# Antibody Fv mutations against an XRE family transcriptional regulator

Target, an XRE family transcriptional regulator: MIPEIDRDRLAMDTRDWLKSTGLSTRNASSAHEGLNPAMISRACSCQVLSAASHLALCTAMGVDPSDYLVFHDRGQRNQAVTASAQRETPRAVP

Starting Fv, numbered sequentially along each chain: VH: EVKLVESGGGLVKLGGSLKLSCAASGFTFSKNAMSWVRQTPEKRLELVAAIDGKNGNTYYPDTVKGLFTISRDNAKNTLYLQMSRLKSEDTALYYCTRDPSLNFRSRIFDYWGQGTSVTVSS VL: DIVLTQSTSSLSASLGDRVTITCRASQDINDRLSWYQQRPDGTVKLLIYYADSLLSGVPSRFSGSGSGTDYSLTITNLEQEDIATYFCQQHGYSSPTTFGGGTKLEIK

Here is the predicted structure of the unmutated complex.
């Protein structure tokens, strides 16, 4: 079992958070220590965040960073399942 | 992988009761909001109940408020729907779903089970 | 409650076609709209959220667009696996979440 961040879920919550604040990405990021517009943009685009960025974003949104924990078997990815799957990437374990 | 498996559906008489279960795996169940969405015989989808992972807050539409109870057992990774005083309008396919945190008030059902069928007969 | 209207209940198209499914909201929903695919076997999958954000793993031939009250789902290069009923859903920010009536897509 490989722990990963559910990046689709994080993107959904980040988009929802921005809409709920009524603020621009720039203004929302400037209101919080350690947050910048690029971090928000990466989250909304399902891109990988550093641990510090993940923690800063979740703190700003008032959510527990571990809410996004998901587990995959070897050879599977943290992805929403739809009509077709993305190409799997190799893993070291188990 | 995220997996949701519903059970407990079946045939039940008008006015009867039924308890549905949903077994969840592949994610931290206790930290995720969960919902029941049903599809009527006319193929219409409607939210029936939701429960927050953080606060345990619940939501019910007026059509089932006071009749249905959503609950969860985080130790068993199981979501429940207790249905009471069932009416013919409650006949539907009941889906277990995962949704985002209720703190932002948006519902996006990103994973669905296969559904469990409930038929209410006269 | 916010009513979502999918004016076309059934749609026929050929393999390889481009199809567009529409969804109209009874009031401005500020892009809080998702699209779901329900296959004939009852399997339901999220395709698009926040009007135009494609869920990971969904083929790029699916796209969403729109704003305010008018939204659409576009499928290009239609494939056999796309036979399904498509539902729009507004996320329920200021009122309870609701679904559209569905648009059944058939391959002729």
């Amino acid at each position: 079992m490989i722990p990963e961040i559910d990046r689709d879920r994080l993107a959904m919550d980040t988009r929802d958070w921005l809409k709920s604040t009524g603020l621009s990405t720039r203004n929302a990021s400037s209101a919080h220590e350690g947050l910048n517009p690029a971090m928000i943009s990466r989250a909304c685009s399902c891109q990988v965040l550093s641990a510090a960025s993940h923690l800063a974003l979740c703190t700003a949104m008032g959510v527990d960073p571990s809410d996004y924990l998901v587990f995959h078997d070897r050879g599977q990815r943290n992805q929403a399942v739809t009509a077709s799957a993305q190409r799997e990437t190799p893993r070291a374990v188990p | 992988e995220v997996k949701l498996v519903e059970s407990g559906g079946g045939l039940v008489k008008l006015g009867g009761s039924l308890k549905l279960s949903c077994a969840a795996s592949g994610f931290t169940f206790s930290k995720n909001a969960m919902s029941w969405v049903r599809q009527t015989p006319e193929k219409r989808l409607e939210l029936v109940a939701a429960i927050d992972g953080k606060n345990g807050n619940t939501y019910y539409p007026d059509t089932v408020k006071g009749l249905f109870t959503i609950s969860r057992d985080n130790a068993k990774n199981t979501l429940y729907l207790q249905m009471s005083r069932l009416k013919s309008e409650d006949t539907a396919l009941y889906y277990c779903t995962r949704d985002p945190s209720l703190n932002f008030r948006s519902r996006i059902f990103d994973y669905w089970g296969q559904g469990t069928s409930v038929t209410v007969s006269s | 409650d916010i009513v979502l209207t999918q004016s076309t209940s059934s749609l026929s198209a050929s393999l390889g076609d481009r199809v567009t499914i529409t969804c109209r909201a009874s009031q401005d929903i500020n892009d809080r709209l998702s699209w779901y695919q329900q296959r004939p076997d009852g399997t339901v999958k999220l395709l698009i959220y926040y009007a135009d954000s494609l869920l990971s793993g969904v083929p790029s031939r699916f796209s969403g667009s729109g704003s305010g009250t008018d939204y659409s789902l576009t499928i290009t290069n239609l494939e056999q696996e796309d036979i399904a009923t498509y539902f729009c859903q507004q996320h329920g920010y200021s009122s309870p979440t609701t679904f559209g009536g569905g648009t059944k897509l058939e391959i002729k």

All structures and binding changes here are computed predictions, unconfirmed by measurement.

## VH D110A + VL R32F

Applied to the starting design, the initial reference, VH D110A + VL R32F is predicted to disfavor binding. VH Asp110 forms a salt bridge with target Arg9 and rests against Met12, while VL Arg32 only grazes the target. Losing the bridge may explain the drop, but the mutant cannot be placed reliably.

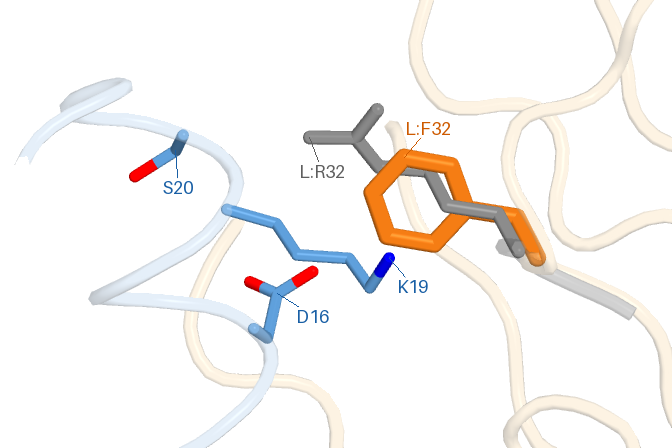
VL R32F near target Asp16, Lys19 and Ser20, with the old side chain gray, the new one orange and target residues blue. Each close-up shows one of several predicted models, with close polar atoms joined by dashes; some don't hold up in repeat predictions, and the text doesn't count them.

## VH R98Y + VH S101D

The predicted effect of VH R98Y + VH S101D on binding is strongly negative. Tyrosine cannot keep the salt bridge from VH Arg98 to target Asp6, and VH Asp101 would bring like charge near target Asp13. With no dependable pose, both explanations are inferences.

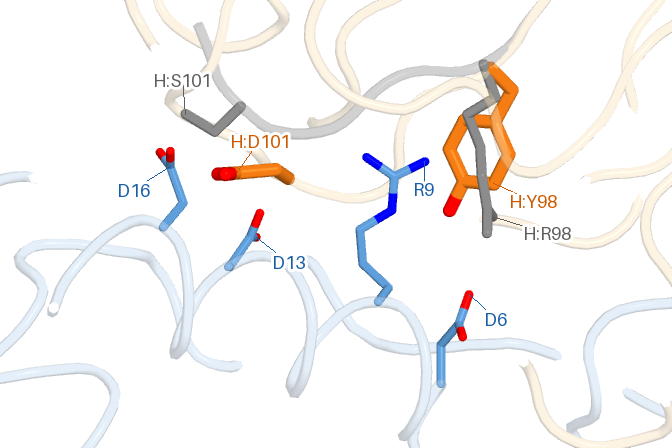
VH R98Y + VH S101D laid onto the reference pose, with target Asp6, Arg9, Asp13 and Asp16.

## VH S106F + VH I108L

Per the model, binding after VH S106F + VH I108L moves downward. In the reference, VH Ser106 brushes target Asp16 and VH Ile108 lies against target Met12. Phenylalanine may suit the acidic neighbor poorly, though the mutant's placement is uncertain.

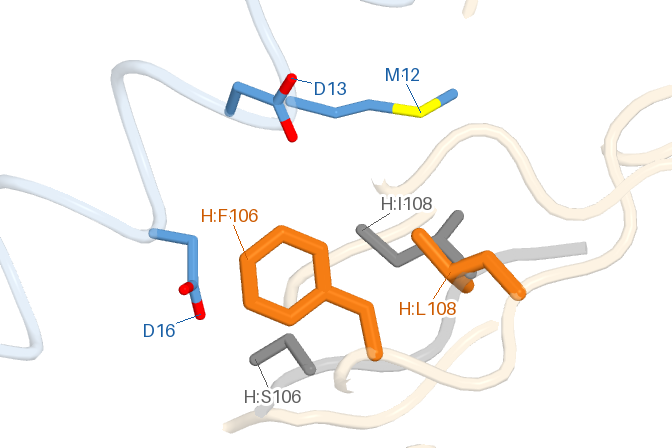
VH S106F + VH I108L with target Met12, Asp13 and Asp16.

## VL L55R + VL Y93H

Predicted binding for VL L55R + VL Y93H seems weaker than for the reference. VL Leu55 sits against target Asp8, and VL Tyr93 hardly reaches target Ser20. Arginine beside an aspartate looks attractive, but no trustworthy pose emerges to show a pairing or explain the loss.

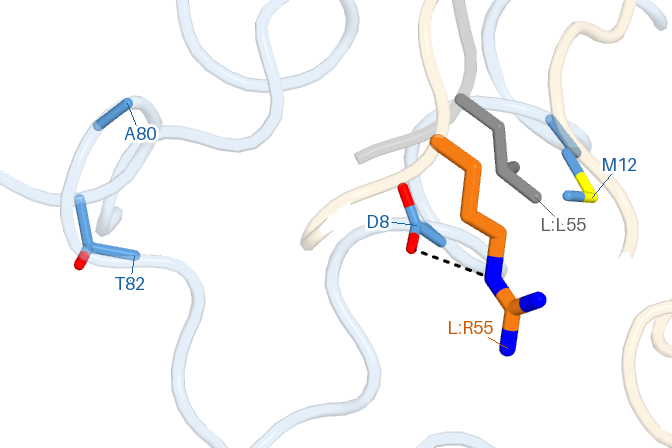
VL L55R with target Asp8, Met12, Ala80 and Thr82.

## VH P100L + VL N30S

Applied to the reference, VH P100L + VL N30S is predicted to favor binding strongly, and this mutant becomes the reference. Where VH Pro100 touches only target Arg9, leucine spans Asp8, Arg9 and Met12 and makes a backbone hydrogen bond to Arg9. VL Ser30 gives up the asparagine's hydrogen bonds to target Lys19.

The pose shifts: VH Ser101 gains a hydrogen bond to target Asp13, and VH Leu102 meets target Arg9 and Asp67. VH Glu1 and Gly26 release target Phe71, and VH Lys31 loses its bridge to target Asp64. Better seating of CDR-H3 plausibly outweighs these losses, although neither mutation is tested alone.

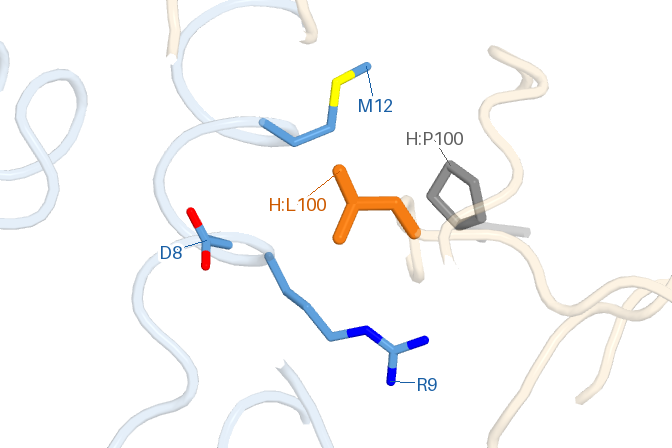
VH P100L with target Asp8, Arg9 and Met12, the old binder laid onto the new pose.

## VH N32W + VL L54Y

The computed effect of VH N32W + VL L54Y on binding is sharply negative. VH Asn32 hydrogen-bonds to target Arg9, while VL Leu54 skims target Asp8. The larger rings may be hard to accommodate, but there is no reliable structure to check.

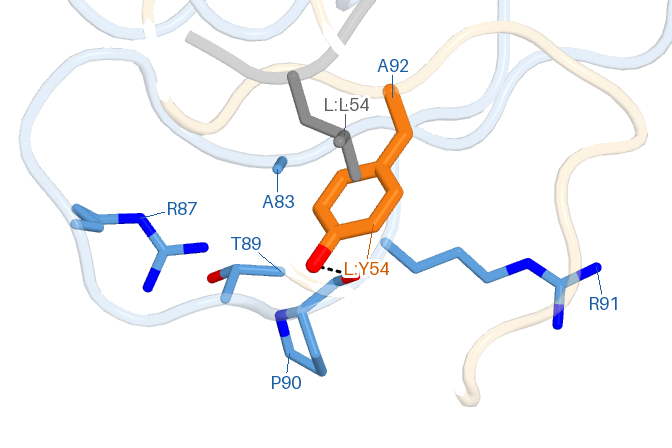
VL L54Y with target Ala83, Arg87, Thr89, Pro90 and Arg91.

## VH F104R + VL R32K

Modelled binding falls steeply after VH F104R + VL R32K. VH Phe104 lies against target Asp13, Asp16 and Trp17, and VL Arg32 now bridges to target Asp16. Lost aromatic packing or lysine's shorter reach could be responsible; the mutant's pose is unresolved.

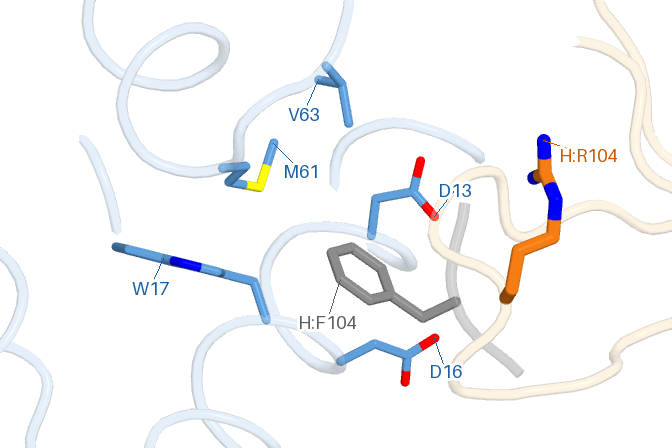
VH F104R with target Asp13, Asp16, Trp17, Met61 and Val63.

## VH R98E + VL R32Y

Predicted binding for VH R98E + VL R32Y seems level with the reference, which is retained. VH Glu98 replaces repulsion near target Arg9 with salt bridges to Arg9 and Arg74. VL Tyr32 trades the bridge to target Asp16 for a hydrogen bond and touches Lys19. In the shifted pose VL Tyr50 loses hydrogen bonds to target Arg15 and Asp16, so gains and losses may cancel.

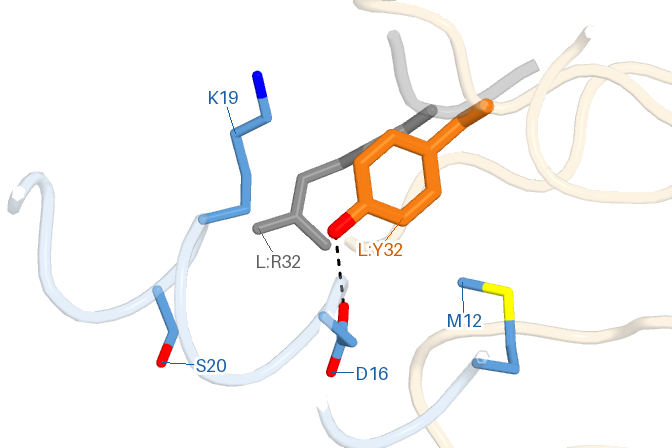
VL R32Y with target Met12, Asp16, Lys19 and Ser20.

## VH G26L + VH F27S

VH G26L + VH F27S is predicted to be binding-neutral and is not carried forward. Neither CDR-H1 position holds a steady target contact in the reference or the mutant, which probably explains the tolerance despite a shift in pose.

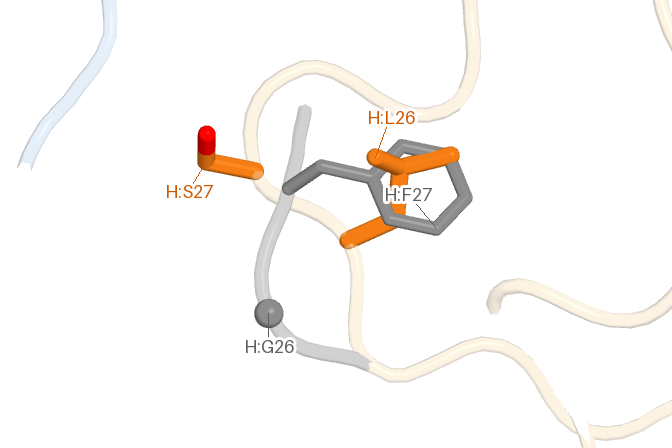
VH G26L + VH F27S, the old binder laid onto the new pose, with no target residue close enough to draw.

## VH L100W + VH S106N

The expected effect of VH L100W + VH S106N on binding is strongly negative. VH Trp100 keeps leucine's partners, and VH Asn106 still hydrogen-bonds to target Asp16. However, the pose shifts, separating VH Asp99 and Leu102 from target Arg9 and breaking the bond from VH Ser101 to target Asp13. Added bulk may unseat the surrounding loop.

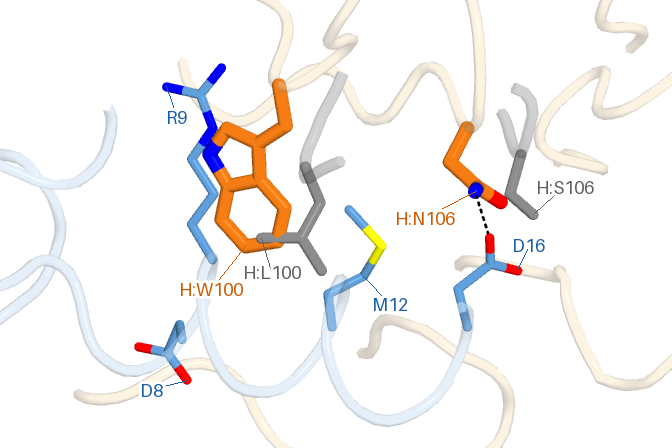
VH L100W + VH S106N with target Asp8, Arg9, Met12 and Asp16.

## VH R98N + VH L100F

Per the model, binding after VH R98N + VH L100F moves far downward. VH Asn98 removes a like charge near target Arg9, and VH Phe100 preserves leucine's contacts. VH Asn103 loses its hydrogen bond to target Asp13, and VL Tyr49 its packing against target Asp8. These changes hardly explain so large a drop, though a ring at VH 100 is again suspect.

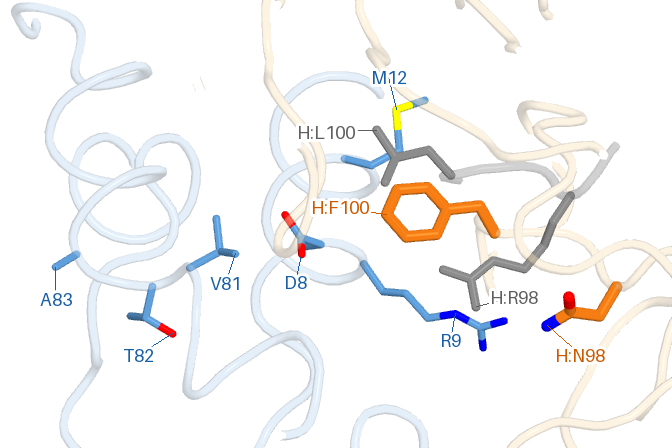
VH R98N + VH L100F with target Asp8, Arg9, Met12 and Val81 through Ala83.

## VH Y111R + VL Y50K

Computed binding for VH Y111R + VL Y50K appears far weaker than for the reference. VH Tyr111 has no lasting target contact, whereas VL Tyr50 covers target Met12, Arg15, Asp16 and Lys19, hydrogen-bonding to Arg15 and Asp16. Losing that broad ring is the likelier cause, though the mutant has no convincing pose.

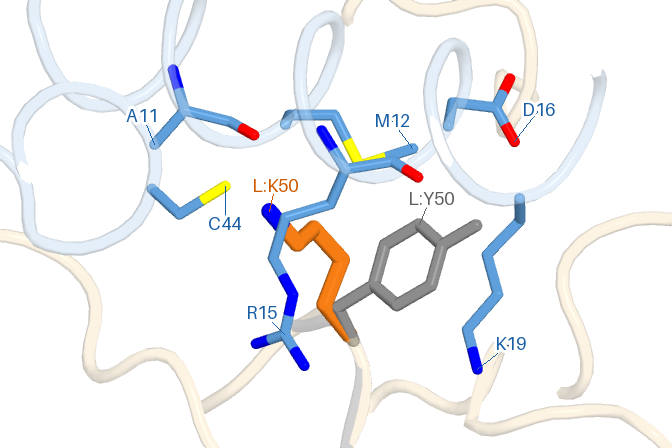
VL Y50K laid onto the reference pose, with target Met12, Arg15, Asp16 and Lys19.

## VH N32G + VH N103F

Applied to the reference, VH N32G + VH N103F is binding-neutral in the model and is not kept. VH Gly32 drops the hydrogen bond to target Arg9. VH Phe103 loses those to target Asp13 and Tyr68 but rests against Asp13 and Val63. A salt bridge gained between VH Arg98 and target Asp6 may help compensate.

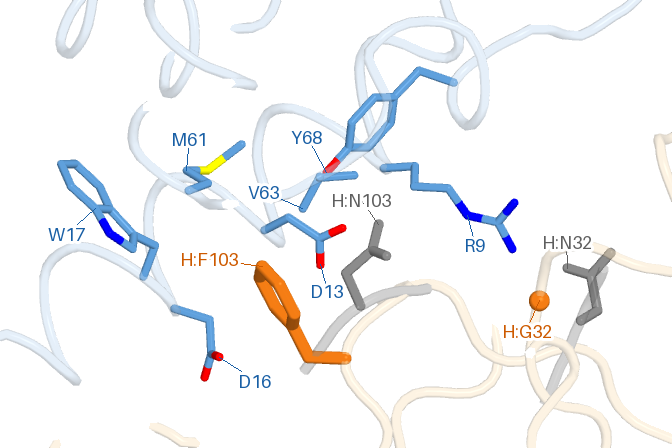
VH N32G + VH N103F with target Arg9, Asp13, Val63 and Tyr68.

## VH N103K + VL H91V

The predicted effect of VH N103K + VL H91V on binding is negative. VH Lys103 makes a backbone hydrogen bond to target Asp13 but no salt bridge, and loses the bond to Tyr68. VL Val91 lacks histidine's contact with target Met12, which VL Tyr49 also leaves. Reduced VL coverage of the methionine may contribute.

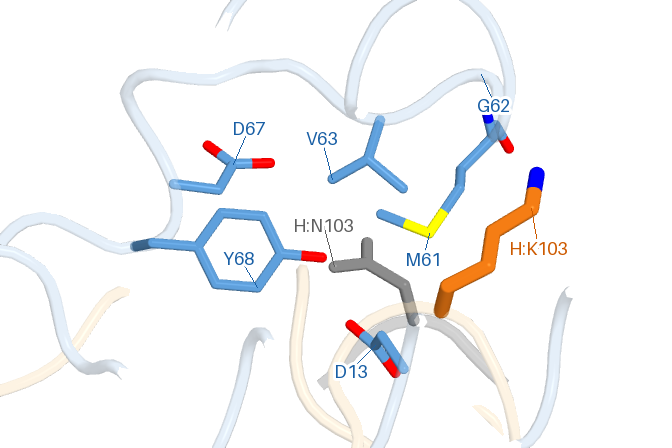
VH N103K with target Asp13, Val63, Asp67 and Tyr68.

## VH D99F + VH I108V

Modelled binding moves upward after VH D99F + VH I108V, and this mutant becomes the reference. VH Phe99 keeps the backbone hydrogen bond to target Arg9, and VH Val108 still touches target Met12. No new contact appears, while VH Asn103 loses its bond to target Asp13 and VL Tyr93 leaves target Ser20, so contacts do not explain the gain.

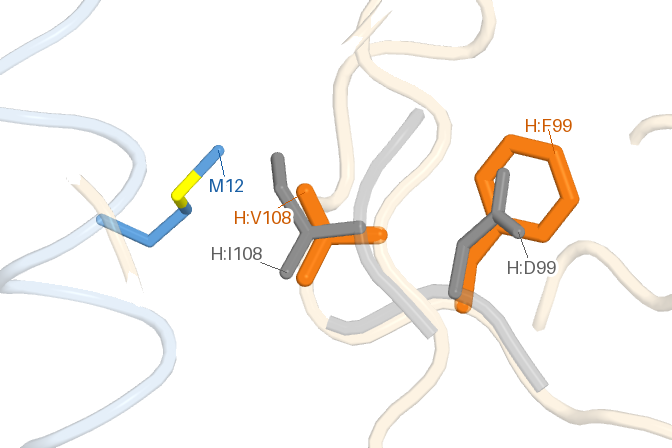
VH D99F + VH I108V with target Met12.

## VL Y50K + VL S56K

Predicted binding for VL Y50K + VL S56K seems much weaker than for the reference. The Fv adopts a different pose, with VL Lys50 bridging to target Asp8 and VL Lys56 to target Asp67. These ion pairs apparently cannot replace the tyrosine's broad helix contact and the serine's hydrogen bonds to target Asp8.

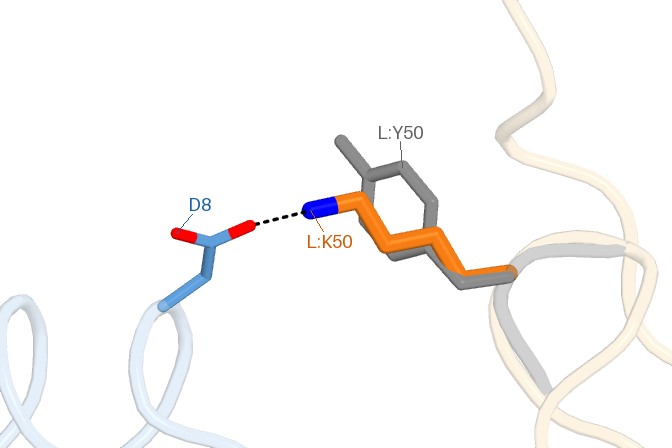
VL Y50K with target Asp8, the old binder laid onto the new pose.

## The resulting design and what the target wants

The best design carries VH D99F + VH P100L + VH I108V + VL N30S and is predicted to bind far better than the start, with a confidently modelled interface.

Its sequence: VH: EVKLVESGGGLVKLGGSLKLSCAASGFTFSKNAMSWVRQTPEKRLELVAAIDGKNGNTYYPDTVKGLFTISRDNAKNTLYLQMSRLKSEDTALYYCTRFLSLNFRSRVFDYWGQGTSVTVSS VL: DIVLTQSTSSLSASLGDRVTITCRASQDISDRLSWYQQRPDGTVKLLIYYADSLLSGVPSRFSGSGSGTDYSLTITNLEQEDIATYFCQQHGYSSPTTFGGGTKLEIK

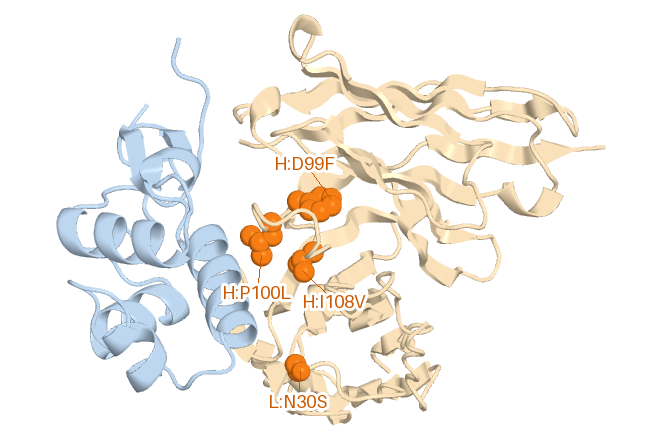
The whole final complex, target pale blue and binder pale orange, with side chains that differ from the start as orange spheres.

The predictions favor covering the target's helical face from Asp8 to Lys19. At its center, target Met12 takes medium-sized aliphatic side chains from VH Leu100 and Val108, and rings from VL Tyr49, Tyr50 and His91. VH Phe99, Leu100 and Leu102 hold target Arg9 through backbone hydrogen bonds or packing.

Around this core, the favored design uses small hydrogen-bonding residues: VL Ser56 for target Asp8, VH Ser101 for target Asp13 and VH Ser106 for target Asp16. Complementary charges complete the rim, with VL Asp31, Arg32 and Asp52 pairing with target Lys19, Asp16 and Arg15, and VH Lys54 with target Asp67.

Because every mutation comes paired, single-position advice is tentative. The predictions favor keeping VL Tyr50, avoiding aromatics at VH 100 and larger residues at VH 106, and not trading established packing for an added charge.